# Substitutions in a nanobody against a Flavihumibacter cupin

The target is a cupin type-2 domain-containing protein from Flavihumibacter.

Target sequence: MLHLNDIPAKEFLPGLFGKMLHGESSTLGVWEIRKGAVIPEHSHVNEQITYITEGELQMTIGGKTTVFGPGNVQVIPPNVPHSGLALTDCRVIDSWTPVREAYR

Starting nanobody, numbered sequentially along the chain: QVQLQESGGGLVQPGGSLRLSCAASGSILSGFPSGWYRQVPGKERELVATIISANRTIFADSARGRFTISRGNAKNTVYLQMNNLKPEDTAVYYCWSARSPELLGFTWGQGTQVTVSS

Folding the sequences together gives this model.
């Protein structure tokens, strides 16, 4: 059993702090995102499920822009382009299936 | 590996202007997200501006309307034009650049001091 406090955070881009837990088949990412931080448009073969627990995150998914707040969840299918902009400080949980190898 | 060097900092009077430059060595800066943060001693670095593409830029509220961010055309350089400078803009300014088009890491520059005082 791991506690999140025992997992070191990595700053993936300025203001984008992530903790990654890799299983055999999936990755769980726990993000703390500072207001104004940018998540550039990208895509990947992994199916992603995004869950906003705090703050407001503007996301563009497949060309559609929506503001996600606490409690909002979204499945992002494989290879769908997506991007984000933190309108406030945010906390976000992502899962990827299969494992997000680029983050190992 | 990308190394970034800022230049253009200095002492300026309130109301003045400065143009900061961020040059990359051994790598391509254009097409990757890049930008500027600043830091006052004892505080966290704070956003100033980010450039994602020529048409997509992000500014902190304190910078909006006074600062612009751009890339050099064929050059591996990012610029921050700072107009109507105020004493509260005094800080060490750091450029940064993503190392790839995805969330795979980034590099900070070494910093350049901007001081706004009479």
């Amino acid at each position: 059993m791991l506690h999140l406090n025992d997992i070191p955070a990595k700053e993936f881009l300025p203001g984008l702090f992530g903790k990654m837990l890799h299983g055999e088949s999936s990755t769980l990412g726990v993000w703390e995102i500072r207001k104004g931080a940018v998540i550039p448009e990208h895509s990947h073969v992994n199916e992603q499920i995004t869950y906003i627990t705090e703050g407001e995150l503007q996301m563009t998914i497949g060309g559609k822009t929506t503001v996600f707040g606490p409690g909002n969840v979204q499945v992002i299918p494989p290879n769908v382009p997506h991007s984000g902009l933190a309108l406030t400080d945010c906390r976000v949980i992502d899962s990827w299936t299969p494992v997000r190898e680029a983050y190992r | 590996q990308v190394q970034l060097q800022e230049s253009g900092g200095g002492l300026v009077q309130p109301g003045g202007s400065l143009r900061l430059s961020c040059a990359a060595s051994g790598s391509i800066l254009s097409g990757f997200p890049s930008g500027w943060y600043r830091q006052v001693p004892g505080k966290e670095r704070e956003l100033v501006a980010t450039i994602i593409s020529a048409n997509r830029t992000i500014f902190a509220d304190s910078a909006r309307g006074r600062f612009t961010i751009s890339r050099g055309n064929a050059k591996n350089t990012v610029y921050l034009q700072m107009n109507n400078l105020k004493p509260e803009d005094t800080a060490v300014y750091y450029c940064w650049s993503a190392r790839s088009p995805e969330l795979l890491g980034f590099t900070w520059g070494q910093g350049t001091q901007v001081t706004v005082s009479s």

All complexes here are computer models, and every binding outcome is a prediction, not a measurement.

## Round 1: leucine 103 to isoleucine

In the binder's CDR3 loop, Leu103 packs against the target's Leu13, Pro40, His42 and Tyr103. With isoleucine, predicted binding is stronger, and this design becomes the reference, the best so far.

Ile103 adds target Ile39 and exchanges packing on Tyr103 for a backbone hydrogen bond. Binder Glu102 gains a salt bridge to target Arg100. Since the side chains are equally large, the benefit may come from how the loop settles.

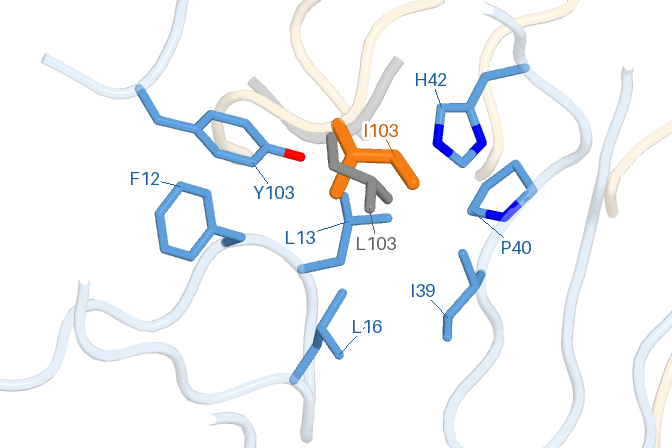
Leucine 103 (gray) to isoleucine (orange), with target residues in blue, including Leu13, Ile39, Pro40, His42 and Tyr103. In every panel, a dashed line is a polar contact in that particular model; the description keeps to bonds found in a majority of the models.

## Round 2: glycine 105 to glutamate, phenylalanine 106 to tyrosine

In CDR3, Gly105 makes a backbone hydrogen bond with target Phe12, and Phe106 lies along the target stretch from Glu11 to Pro14. The modelled interaction gets weaker, so the reference stays.

Glu105 loses that bond, while Tyr106 hydrogen-bonds to the Glu11 backbone. Added polarity may suit this largely nonpolar patch poorly, though this round cannot separate the substitutions.

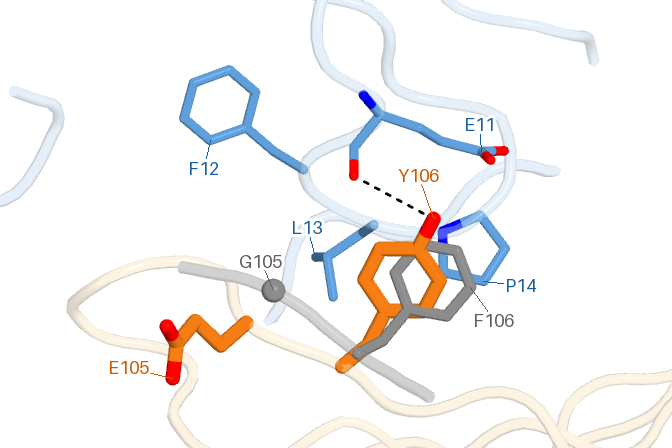
Glycine 105 to glutamate and phenylalanine 106 to tyrosine, beside target Glu11, Phe12, Leu13 and Pro14.

## Round 3: isoleucine 58 to valine, glycine 105 to threonine

Ile58 in CDR2 contacts target Val38 and Leu85, and Gly105 has its backbone bond to Phe12. The result is a better predicted binder, and both substitutions enter the reference.

Val58 keeps only Leu85, and Thr105 merely grazes Phe12 and Leu13, so their own contacts do not explain the gain. CDR3 rearranges, possibly to advantage, bringing Pro101 onto target Pro40 and Ile103 onto target Ala102.

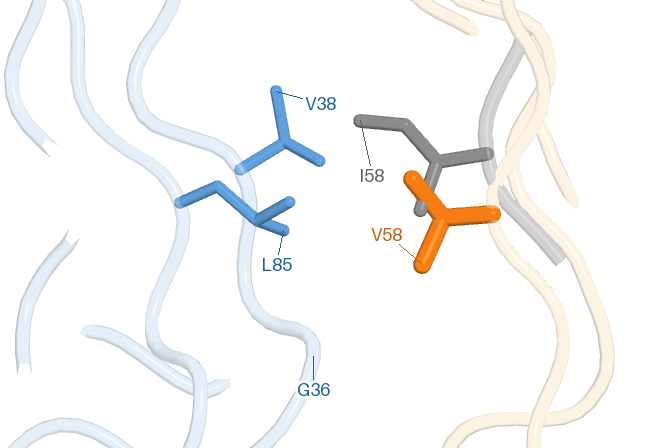
Isoleucine 58 to valine, near target Gly36, Val38 and Leu85.

## Round 4: isoleucine 52 to leucine, proline 101 to aspartate

Ile52 in CDR2 rests on target Val38, and Pro101 in CDR3 on target Pro40. Predicted binding is much weaker, and the pair is dropped.

Leu52 reaches both Val38 and Pro40, but Asp101 finds no stable partner, and binder residues 102 to 104 lose contacts. Removing the rigid proline may loosen CDR3, although the leucine could also contribute.

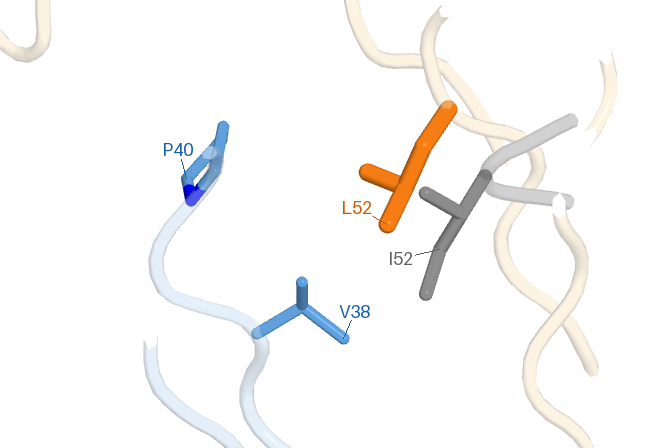
Isoleucine 52 to leucine, beside target Val38 and Pro40.

## Round 5: valine 58 to isoleucine, leucine 104 to isoleucine

Val58 touches target Leu85, while Leu104 in CDR3 nestles against target Phe12, Leu13 and Tyr103. The predicted effect is strongly negative, leaving the reference unchanged.

Ile58 regains Val38. Ile104 leaves leucine's partners for target Ala102 and a backbone hydrogen bond to Lys10. Branching nearer the backbone may fit this site badly, but the change at 58 is not ruled out.

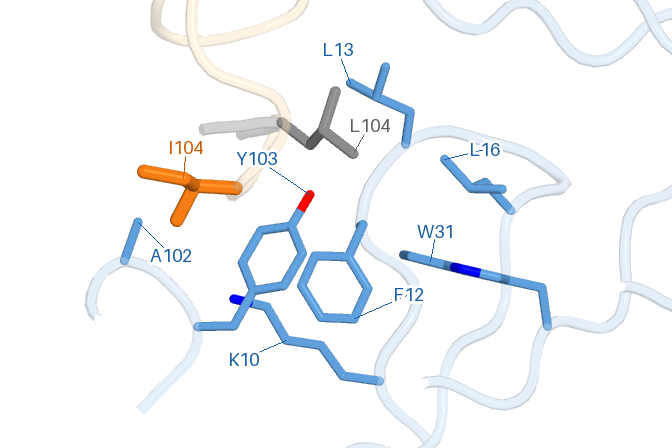
Leucine 104 to isoleucine, among target residues including Lys10, Phe12, Leu13, Ala102 and Tyr103.

## Round 6: isoleucine 103 to leucine

The reference's Ile103 now leans on target Ala102. Restoring leucine leaves predicted binding about the same, and isoleucine stays.

Leu103 makes the same contact. Isoleucine's earlier advantage seems to depend on the surrounding loop, which has since shifted.

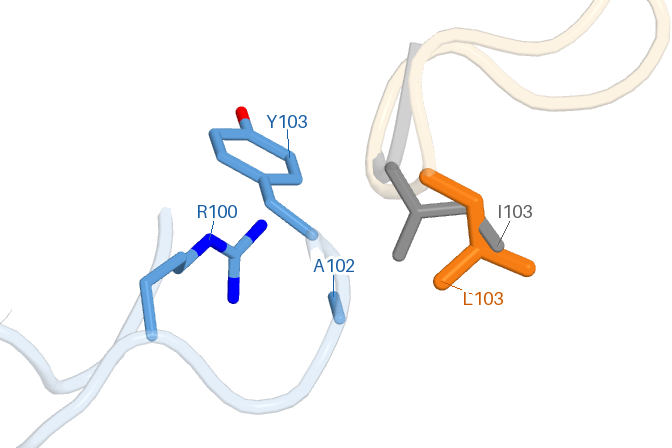
Isoleucine 103 to leucine, near target Arg100, Ala102 and Tyr103.

## Round 7: proline 33 to leucine, phenylalanine 106 to asparagine

Pro33 in CDR1 meets target Pro40, and Phe106 covers Glu11 through Pro14. This variant is a far poorer predicted binder and is set aside.

Leu33 adds Val38. Asn106 hydrogen-bonds to the Phe12 backbone but packs only against Leu13. A small amide probably cannot replace the ring's broad surface, though losing Pro33 may matter too.

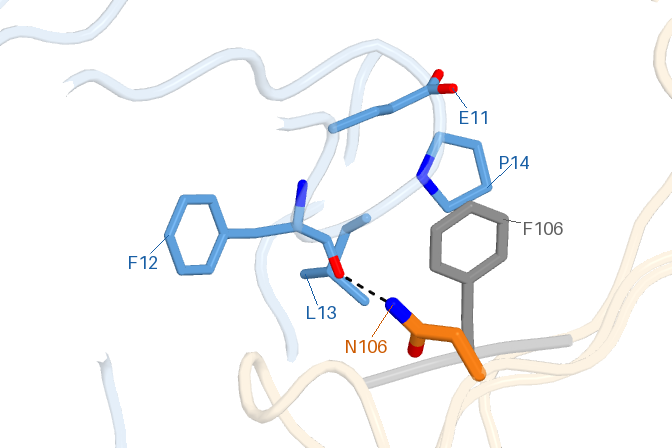
Phenylalanine 106 to asparagine, beside target Glu11 through Pro14.

## Round 8: phenylalanine 106 to tyrosine

Phe106, spanning target Glu11 through Pro14, now changes alone. The modelled interaction gets weaker, so phenylalanine is retained.

Tyr106 preserves packing on Phe12, Leu13 and Pro14 and hydrogen-bonds to Glu11. That bond may not repay the cost of stripping water from the hydroxyl, which could also account for some of the loss in round 2.

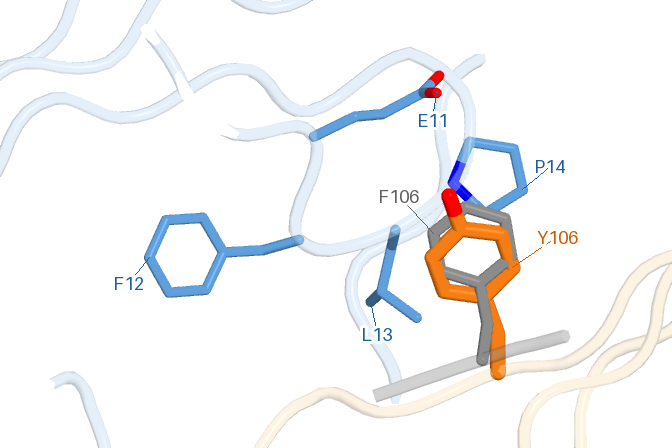
Phenylalanine 106 to tyrosine, beside target Glu11 through Pro14.

## Round 9: proline 33 to valine, isoleucine 103 to leucine

Pro33 contacts target Pro40, and Ile103 contacts target Ala102. The predicted effect is roughly neutral, and the reference holds.

Val33 reaches Val38 as well as Pro40, while Leu103 only brushes target Ala102 and Tyr103. Leucine was neutral alone, so valine appears to be an acceptable stand-in for proline.

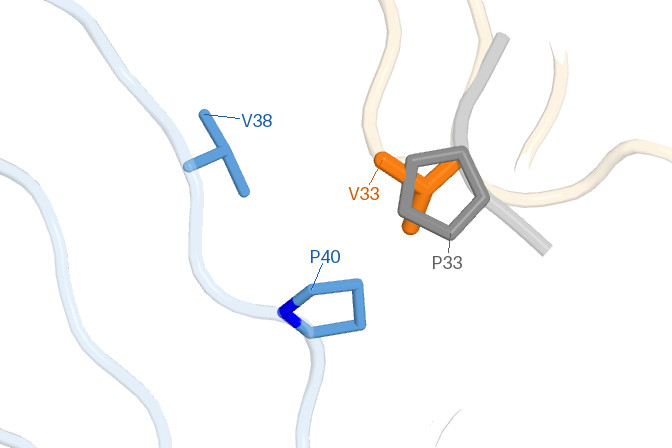
Proline 33 to valine, beside target Val38 and Pro40.

## Round 10: threonine 50 to lysine, valine 58 to proline

In CDR2, Thr50 lightly touches target Val38, and Val58 sits against Leu85. Predicted binding is far weaker, and neither substitution is kept.

The model cannot place this binder reliably, so its contacts are unknown. Lysine might bury a charge, or proline might distort the backbone.

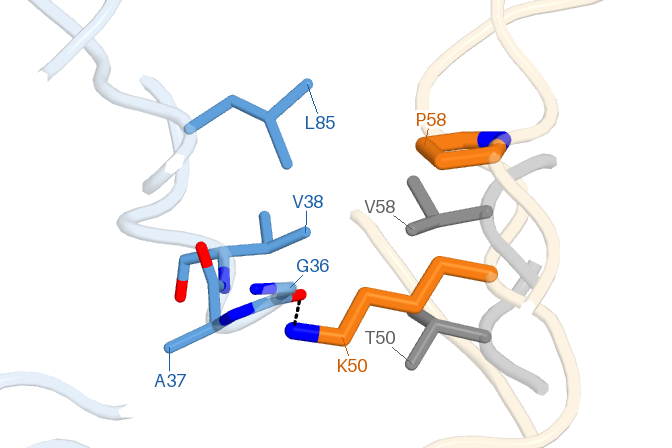
Threonine 50 to lysine and valine 58 to proline, with target Gly36, Ala37, Val38 and Leu85.

## Round 11: glutamate 102 to arginine

Glu102 in CDR3 forms a backbone hydrogen bond with target Arg100. Reversing its charge leaves the modelled interaction essentially unchanged, and glutamate remains.

Arg102 preserves the bond, suggesting that the backbone matters more here than the charge.

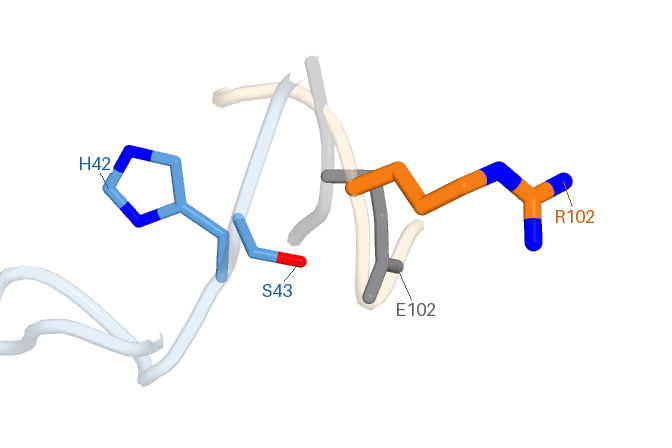
Glutamate 102 to arginine, near target His42 and Ser43.

## Round 12: serine 53 to threonine, alanine 98 to valine

Ser53 in CDR2 has no lasting target contact, and Ala98 in CDR3 just reaches target Leu13. Predicted binding is stronger, making this the new reference.

Thr53 still lacks a partner, but Val98 packs on target Pro40, as binder Leu104 now does. Valine plausibly fills a nonpolar gap, although it is never tested without the threonine.

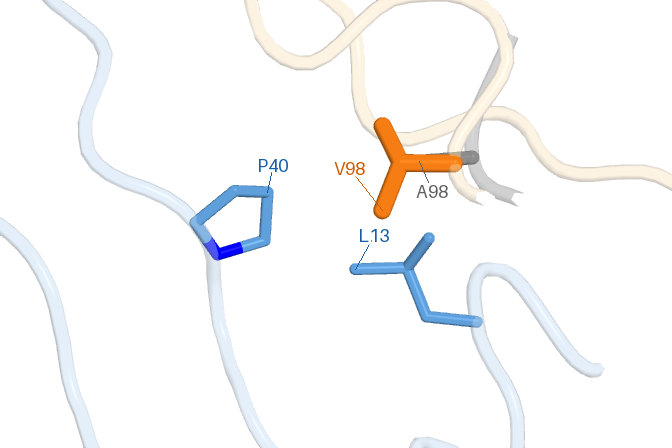
Alanine 98 to valine, with target Leu13 and Pro40.

## Round 13: arginine 56 to threonine

Arg56 in CDR2 makes only glancing contact with target Gln58. The variant is a comparable predicted binder, so the reference stands.

Thr56 has no consistent contact, suggesting that this peripheral position contributes little.

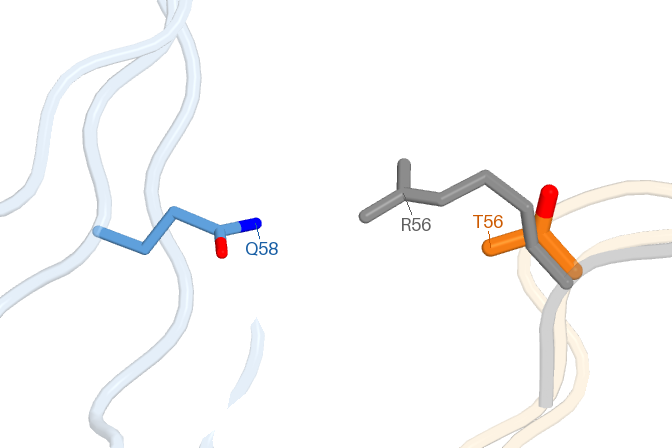
Arginine 56 to threonine, near target Gln58.

## Round 14: phenylalanine 106 to valine

Phe106 still lies across target Glu11 through Pro14. With valine the predicted effect is negative, and the substitution is discarded.

Val106 reaches only Leu13 and Pro14, and binder Tyr37 loses its hold on Pro14. A new salt bridge from binder Arg45 to Glu11 does not compensate. Being nonpolar seems insufficient without the ring's size.

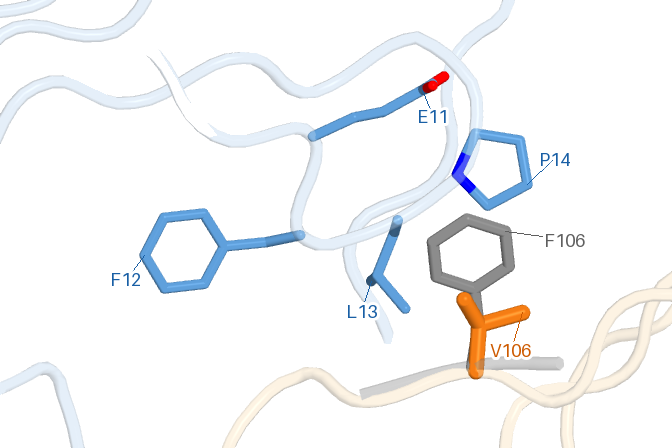
Phenylalanine 106 to valine, beside target Glu11 through Pro14.

## Round 15: isoleucine 52 to proline, proline 101 to phenylalanine

Ile52 touches target Val38, and Pro101 touches target Pro40. The modelled interaction gets much weaker, and the reference is kept.

Pro52 contacts Val38 and Leu85, and Phe101 stays on Pro40, but binder Pro33 loses Pro40 and Tyr37 loses its hydrogen bond to target Pro14. Moving a proline constraint from one loop to another may disturb both. As in round 4, the two positions cannot be separated.

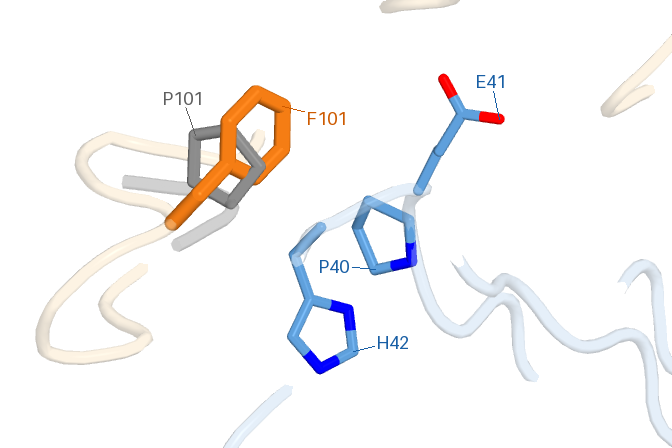
Proline 101 to phenylalanine, near target Pro40, Glu41 and His42.

## Round 16: proline 33 to alanine, threonine 50 to proline

In the current reference, Pro33 contacts target Val38 and Pro40, and Thr50 contacts Val38. This design is a much poorer predicted binder and is not adopted.

Ala33 scarcely reaches Pro40, Pro50 loses steady contact, and Tyr37 again loses its hydrogen bond. Alanine may be too small, and proline may disrupt the strand entering CDR2.

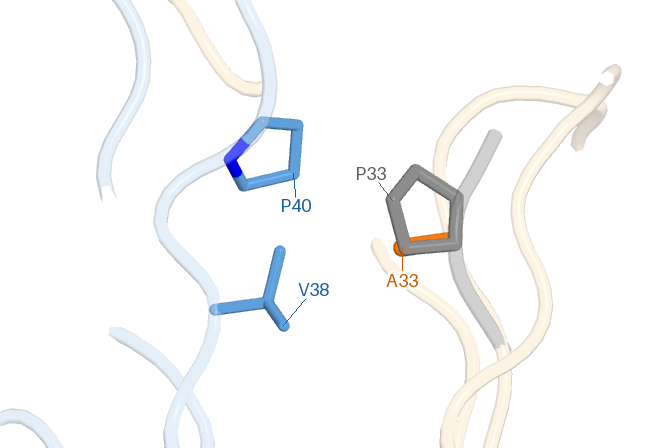
Proline 33 to alanine, beside target Val38 and Pro40.

## The final design

The best design comes from round 12. It carries Thr53, Val58, Val98, Ile103 and Thr105, and its predicted binding is much stronger than that of the start, with a confidently modelled interface.

Final sequence: QVQLQESGGGLVQPGGSLRLSCAASGSILSGFPSGWYRQVPGKERELVATIITANRTVFADSARGRFTISRGNAKNTVYLQMNNLKPEDTAVYYCWSVRSPEILTFTWGQGTQVTVSS

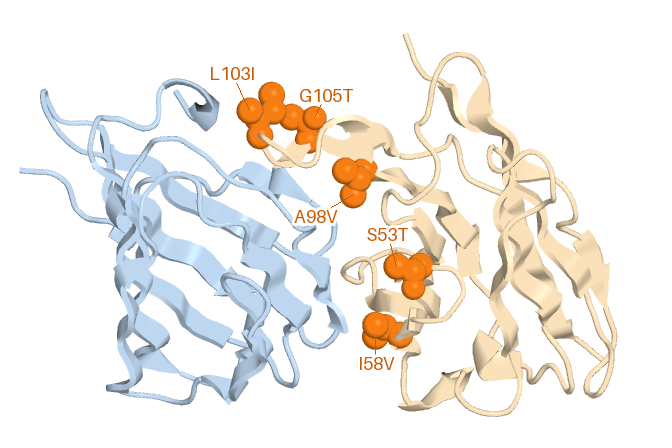
The final complex, with the target pale blue, the binder pale orange and side chains that differ from the start as orange spheres.

## What this target wants from a binder

The predictions favor nonpolar coverage of two target patches. At Glu11 through Pro14, they prefer phenylalanine at binder position 106, supported by Leu104, Tyr37, Trp96 and Trp108. Around target Val38, Pro40 and Leu85, they favor compact side chains: proline or valine at 33, together with Thr50, Ile52, Val58, Val98 and Pro101, although these are tested only in pairs of substitutions.

Binder Glu44 and Asp61 form modelled salt bridges with target Arg34 and Lys35, but neither is varied. Binder positions 56 and 102 tolerate the charge changes tried, and 103 accepts leucine or isoleucine in the later loop arrangement.

The predictions argue against shrinking Phe106 or making it polar, even for a new hydrogen bond. With less certainty about the individual cause, they also disfavor replacing Ile52, Pro101 or Leu104, putting alanine at 33 or lysine at 50, and introducing proline at 50, 52 or 58.